Design review of a minibinder against GreA

The target is GreA, a bacterial transcription elongation factor.

Target sequence: MHNTNNGEVILTKEGLRKLKEKIRYLEVVKRKEIQKDIKRALEYGDISENAEYNIALEAQRMNEINIVRLKQRLSNAKVVDKECCSEGIGIGTTLKLKNLDSQEEVEYIFVPDDQIDFTQHKISINSPLGQAFLGHQEGDKVEIEVPIGILRYSILKIIK

The starting binder has 64 residues in three helices: GPPSPKSQKILAELGKGMKVAIDAGAKVDDIIDLVEEKRDEVPPSDRAAFRPFRAVVRILQKLQ

The predicted pose of the binder on its target:
Amino acid sequence: MHNTNNGEVILTKEGLRKLKEKIRYLEVVKRKEIQKDIKRALEYGDISENAEYNIALEAQRMNEINIVRLKQRLSNAKVVDKECCSEGIGIGTTLKLKNLDSQEEVEYIFVPDDQIDFTQHKISINSPLGQAFLGHQEGDKVEIEVPIGILRYSILKIIK
Amino acid sequence: GPPSPKSQKILAELGKGMKVAIDAGAKVDDIIDLVEEKRDEVPPSDRAAFRPFRAVVRILQKLQ
Repeated sequence: MHNTNNGEVILTKEGLRKLKEKIRYLEVVKRKEIQKDIKRALEYGDISENAEYNIALEAQRMNEINIVRLKQRLSNAKVVDKECCSEGIGIGTTLKLKNLDSQEEVEYIFVPDDQIDFTQHKISINSPLGQAFLGHQEGDKVEIEVPIGILRYSILKIIK
Repeated sequence: GPPSPKSQKILAELGKGMKVAIDAGAKVDDIIDLVEEKRDEVPPSDRAAFRPFRAVVRILQKLQ
């Protein structure tokens, strides 16, 4: 029986290392800094007009939320080799596409989630667009349903 | 006053990145990460300029 990798976060080895370091930073460094901020705010008496105390409590709340979120991402992580290329469209593939509604040509590079960079057209292989193009070949027309509507593309070129 | 020239460049990069992300159907969480990353790159005095981008995120969250 083949299991799908539902909820999986695809990372490189370096991405996994950076995620672990971020969690450590939030747990060891930032949590202690916030605790010091809370103690300092409490030194000003009965906590009246305690904007600094409330700011420190909000920072603490946000830091704990971020730790939980990042730990969940870590528990769902699957490490892949960023240089690995299989047949067809996958990680490392560059797609040249034509938007069939606007006639604009765009290029996207499929990457693991830790390498997402929309300003460089690097999108997740796990995104709706990445998943929609799996199994397709040059010349294919693909429609993708996204929150803002339907995207319609044709594949001009697949570059591995 | 208006954002500094450095902050204006960061805002332009964010706008470009959000268009790419929206056109690619990116997860809203990835778009939120982009917005917050770029916001952290500007001084607090220029962060009000991020209000329109956060409004777009809220719309995307509702459509999801």

The site centers on target Phe118, against which binder Val20, Ala21, Ala26, Asp30 and Leu34 all pack. Target Tyr108, His121, Ile123, Pro147 and Ile148 extend this largely nonpolar surface, while Tyr153 and Arg69 supply polar contacts. Both the complexes and the binding outcomes described here are computed predictions, not measurements. Each step modifies the baseline, the best design up to that point, and is compared with it.

1. Gly17→Tyr replaces a helix 1 glycine that only grazes target Phe118 and Thr119. The variant is inferior by the score and is dropped. The tyrosine packs against both residues, but binder Asp23 loses its backbone hydrogen bond to target Tyr153. Making room for the ring may shift the helix.

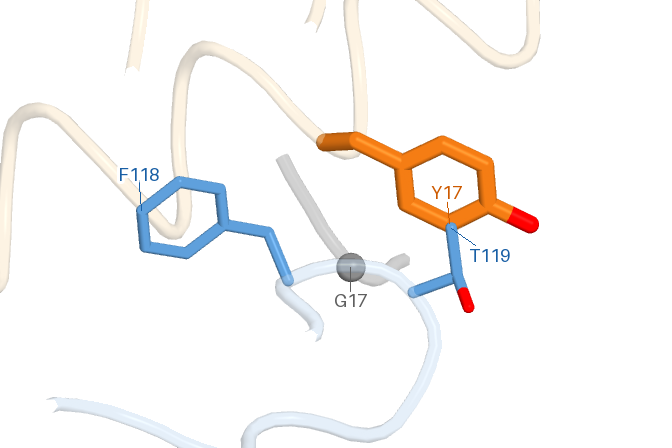
Gly17→Tyr beside target Phe118 and Thr119, with the old residue gray, the new one orange and the target's residues blue. The close-ups each come from a single predicted structure, whose polar contacts are dashed; the discussion ignores those that don't recur across predictions.

2. Lys19→Tyr + Asp30→Phe alters a helix 1 lysine that brushes target Glu104 and a helix 2 aspartate resting on target Phe118. The pair is expected to reduce affinity sharply and is discarded. The binder cannot be placed reliably, and neither substitution can be singled out as the cause.

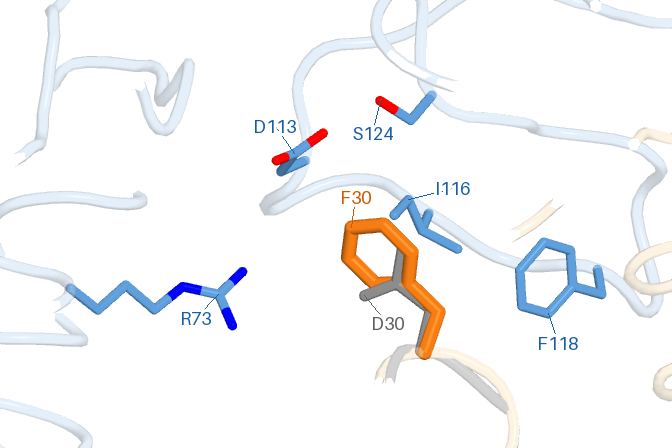
Asp30→Phe overlaid on the baseline pose, with target Arg73, Asp113, Ile116, Phe118 and Ser124.

3. Gly17→Ile puts a branched side chain where glycine lightly touches target Phe118 and Thr119. By the score it is inferior, so glycine stays. No dependable pose emerges. Since tyrosine also fares poorly, this position probably has little room for bulk.

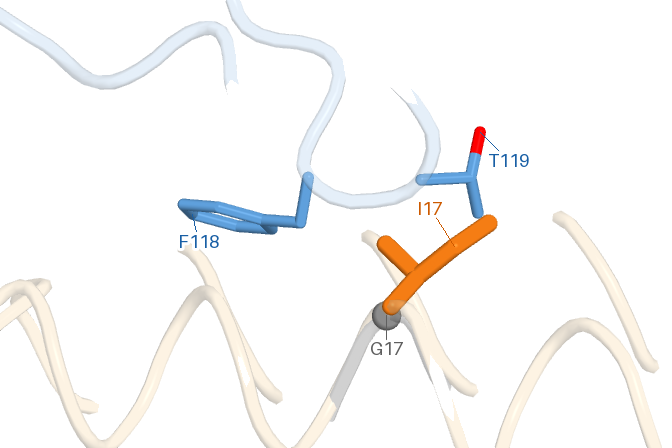
Gly17→Ile overlaid on the baseline pose, with target Phe118 and Thr119.

4. Asp23→Ala trims a helix 1 residue whose backbone hydrogen-bonds to target Tyr153. Affinity is expected to fall, and the baseline stands. The variant's placement is uncertain. Alanine retains the same backbone groups, so that bond alone does not explain the result.

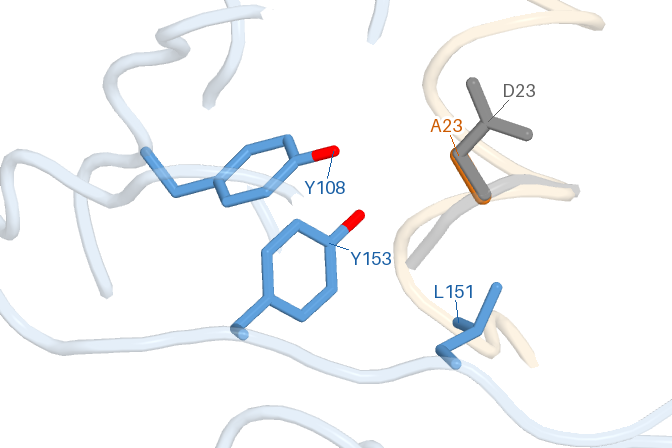
Asp23→Ala overlaid on the baseline pose, with target Tyr108, Leu151 and Tyr153.

5. Asp33→Pro replaces a helix 2 residue that forms a salt bridge with target Arg69. The result is about level by the score and is not adopted. Proline makes no lasting target contact, while binder Gln64 gains packing against target Pro147, which may offset the lost bridge.

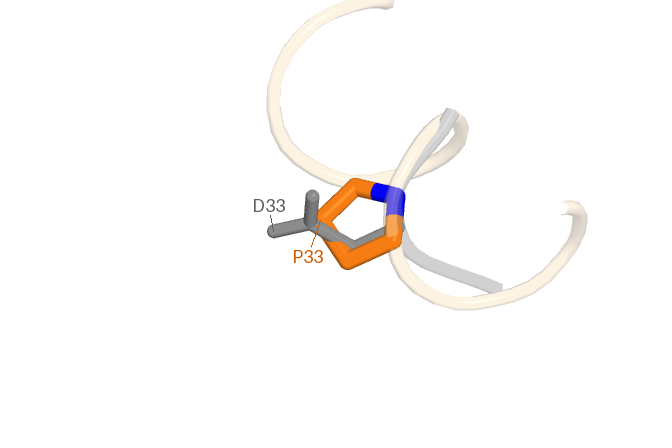
Asp33→Pro, with the earlier binder overlaid on the new pose.

6. Ala21→Glu changes a small helix 1 residue lying against target Phe118. This design is far inferior by the score and is set aside. It has no reliable pose. A likely reason is that a longer, charged side chain fits poorly where a methyl group meets an aromatic ring.

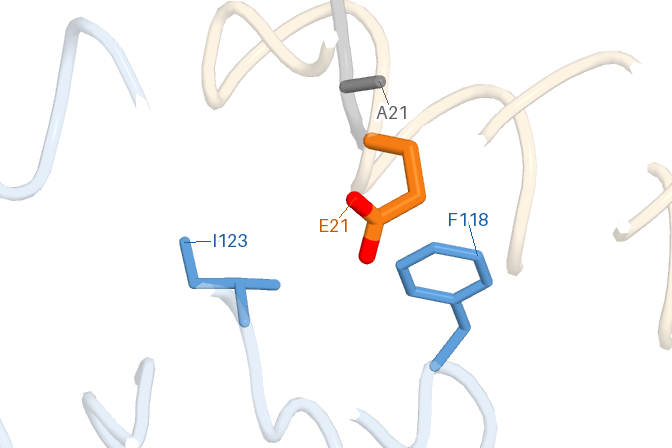
Ala21→Glu with target Phe118 and Ile123.

7. Arg39→Tyr exchanges a helix 2 residue with no consistent target contact. The substitution is expected to enhance affinity greatly, and the variant becomes the baseline. The tyrosine also lacks a steady partner, but binder Asp29 gains a salt bridge to target Arg73. Removing a positive charge may help helix 2 settle beside the target's arginines, though no direct contact at position 39 explains the gain.

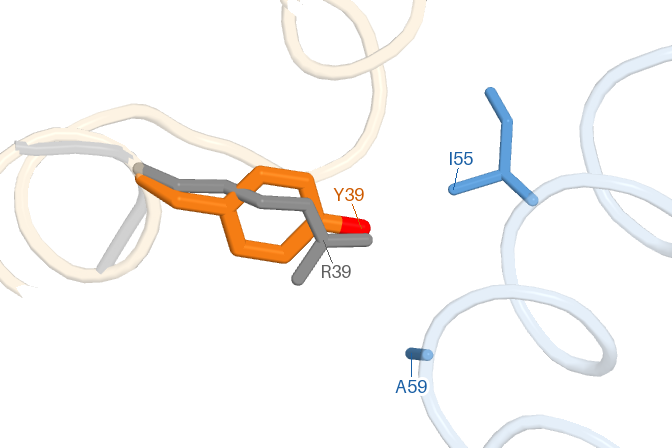
Arg39→Tyr with target Ile55 and Ala59, the earlier binder overlaid on the new pose.

8. Leu34→Ser puts a small polar residue in place of a helix 2 leucine touching target Phe118. Predicted affinity is essentially unchanged, and leucine stays. Serine still contacts the ring, suggesting that a large side chain is unnecessary here. Binder Asp29 loses its salt bridges to target Arg69 and Arg73, while binder Asp30 gains one to Arg73.

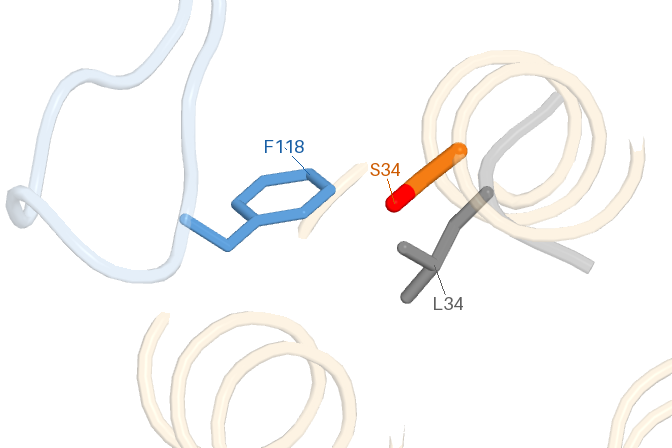
Leu34→Ser with target Phe118.

9. Phe50→Lys alters a helix 3 residue that has no stable contact with the target. The variant is inferior by the score and is not kept. Lysine finds no partner either, and binder Asp29 loses its backbone hydrogen bond to target Arg69. The phenylalanine may support the binder's own fold and thereby position helix 2.

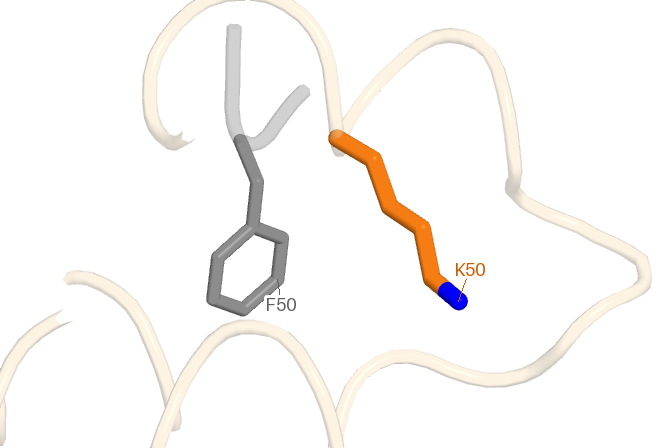
Phe50→Lys, with the earlier binder overlaid on the new pose.

10. Pro44→Leu changes a residue early in helix 3 with no persistent target contact. The two designs are comparable by the score, so proline remains. Leucine likewise stays off the interface, which probably explains the indifference.

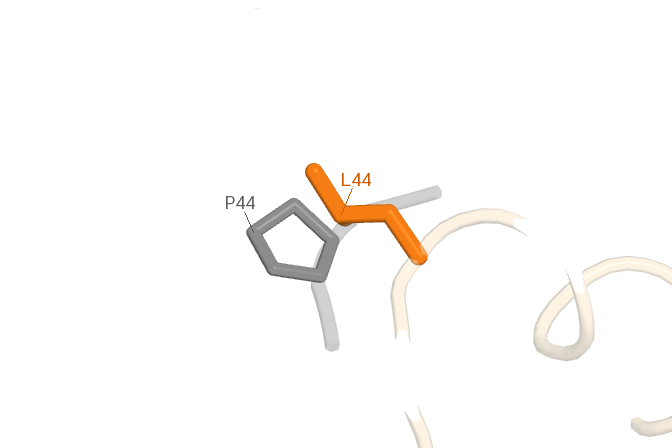
Pro44→Leu in the binder.

11. Leu34→Phe enlarges the side chain resting against target Phe118. Little change in affinity is expected, and the baseline holds. The new ring reaches target Thr119 as well as Phe118. As with serine, binder Asp29 gives up both salt bridges and binder Asp30 pairs with target Arg73. Position 34 appears tolerant of size, with no net reward for extra packing.

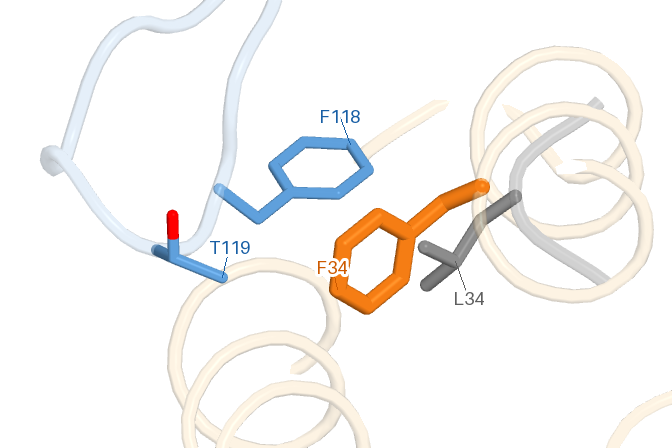
Leu34→Phe with target Phe118 and Thr119.

12. Arg47→Ser shortens a helix 3 residue that lacks a regular target partner. The variant is roughly equivalent by the score and is not carried forward. Serine makes no steady contact, and binder Asp29 loses its backbone hydrogen bond to target Arg69. That same loss is therefore unlikely to explain step 9 by itself.

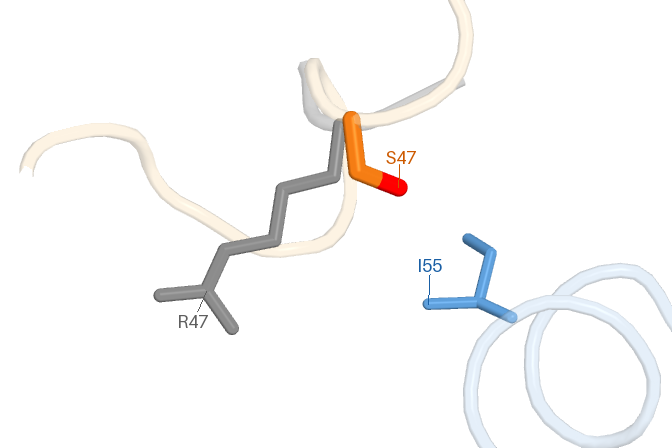
Arg47→Ser with target Ile55.

13. Val20→Leu lengthens a helix 1 side chain packed against target Phe118 and His121. This is expected to reduce affinity, so valine is retained. Leucine keeps His121 and makes a backbone hydrogen bond to target Tyr108, and binder Ala24 reaches target Leu129. However, position 20 no longer touches Phe118, a loss that may outweigh those additions.

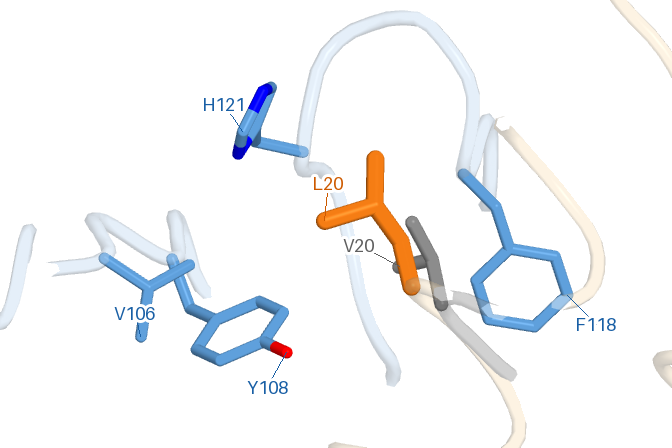
Val20→Leu with target Val106, Tyr108, Phe118 and His121.

14. Asp30→Phe replaces an aspartate that contacts target Ile116 and Phe118 and lies near the like charge of target Asp113. The variant is superior by the score and becomes the baseline. The ring packs against all three and target Arg73, plausibly relieving repulsion while covering nonpolar surface. Binder Val20 picks up target Tyr108, while binder Ala24 trades Tyr108 for packing and a backbone-to-backbone hydrogen bond with target Leu129. The contrast with step 2 could reflect either Lys19→Tyr there or the presence of Tyr39 here.

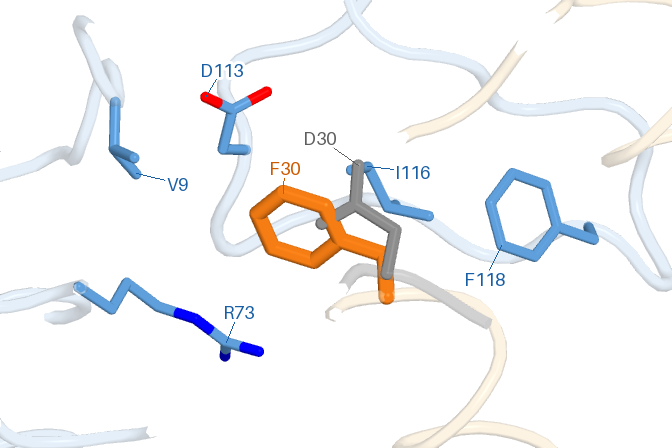
Asp30→Phe with target Val9, Arg73, Asp113, Ile116 and Phe118.

15. Gln64→Met changes the binder's last residue, which rests on target Pro147. Expected affinity stays about the same, and glutamine is kept. Methionine preserves the contact, suggesting that either side chain can cover the proline. Binder Lys27 gains a hydrogen bond to the backbone of target Gly7, without evident benefit.

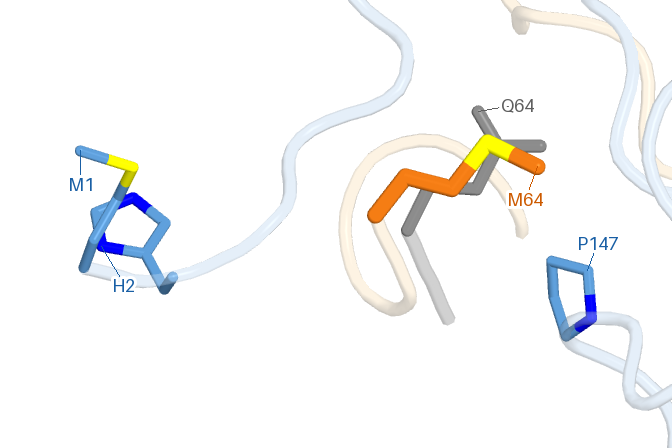
Gln64→Met with target Met1, His2 and Pro147.

16. Asp40→Glu + Arg54→Phe alters residues in helices 2 and 3, neither in steady contact with the target. Together they are expected to enhance affinity, and both enter the baseline. Glu40 forms a salt bridge with target Lys30, probably thanks to its longer reach, while Phe54 has no lasting target contact. Binder Glu36 adds a hydrogen bond to target Asn66 and a salt bridge to target Arg69. These polar links offer a plausible explanation, but neither substitution is tested alone.

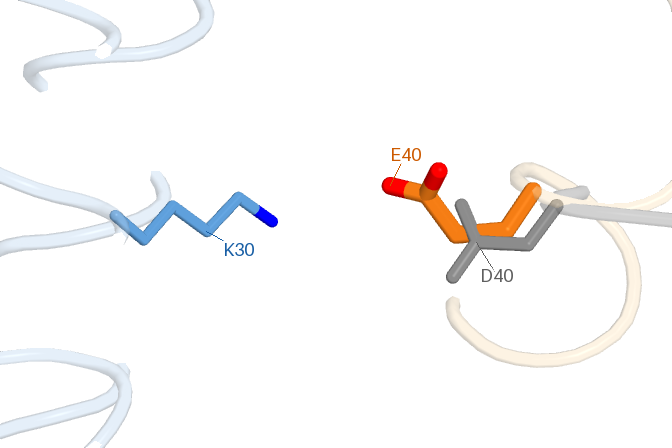
Asp40→Glu with target Lys30.

17. Gly25→Trp + Phe30→Ile changes a loop glycine that skims target Pro128, Val146 and Pro147, along with the ring contacting target Arg73, Asp113, Ile116 and Phe118. By the score the pair is far inferior, and it is rejected. Tryptophan packs against target Val146, Pro147 and Ile148, while isoleucine keeps only Ile116 and Phe118. Binder Val20 loses target Tyr108, binder Ile22 loses target Ile148, and binder Ala24 regains Tyr108 but loses its hydrogen bond to target Leu129. Displacement of helix 1, reduced coverage at position 30, or both may be responsible.

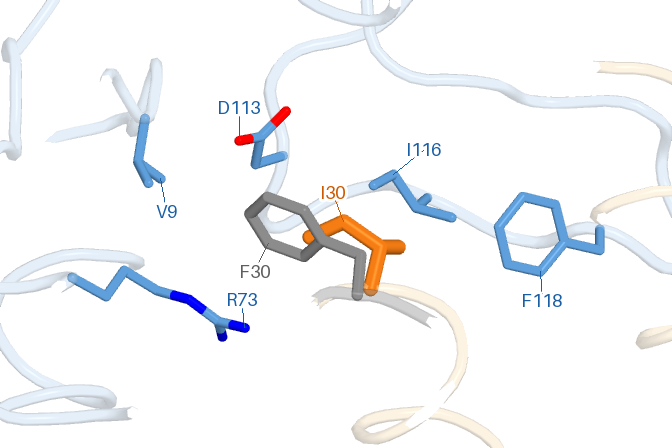
Phe30→Ile with target Val9, Arg73, Asp113, Ile116 and Phe118.

The best design comes from step 16. It carries Asp30→Phe + Arg39→Tyr + Asp40→Glu + Arg54→Phe, is far superior to the start by the score, and has a confidently predicted interface.

Final sequence: GPPSPKSQKILAELGKGMKVAIDAGAKVDFIIDLVEEKYEEVPPSDRAAFRPFFAVVRILQKLQ

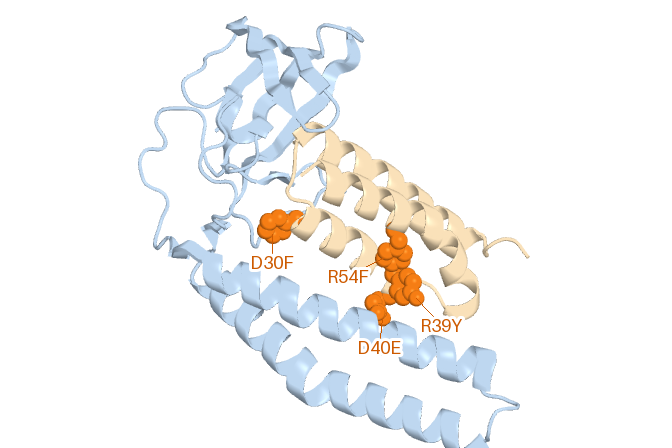
The final complex, with the target pale blue, the binder pale orange and side chains that differ from the start as orange spheres.

The predictions favor close nonpolar packing around target Phe118, supplied by binder Val20, Ala21, Ala26, Phe30 and Leu34. Compact side chains suit positions 20 and 21, an aromatic ring suits position 30, and position 34 accepts several sizes. Binder Ala24 lies against target Ile123 and Leu129, bonding to the latter's backbone. Alongside, binder Ile22 and Asp23 cover target Ile148 and Leu151 respectively, and binder Leu63 and Gln64 cover target Pro147.

They also favor acidic residues along helix 2. Binder Asp29 and Asp33 pair with target Arg69 and Arg73, binder Glu36 with Arg69, and binder Glu40 with target Lys30, although Asp33 is replaceable in the starting design. Tyrosine is preferred to arginine at position 39, and in the final model it rests on target Met62.

The changes predicted to weaken binding are bulk at binder position 17, leucine at 20, glutamate at 21, alanine at 23 and lysine at 50. Lys19→Tyr, Gly25→Trp and Phe30→Ile also warrant caution, though each is seen only as part of a pair.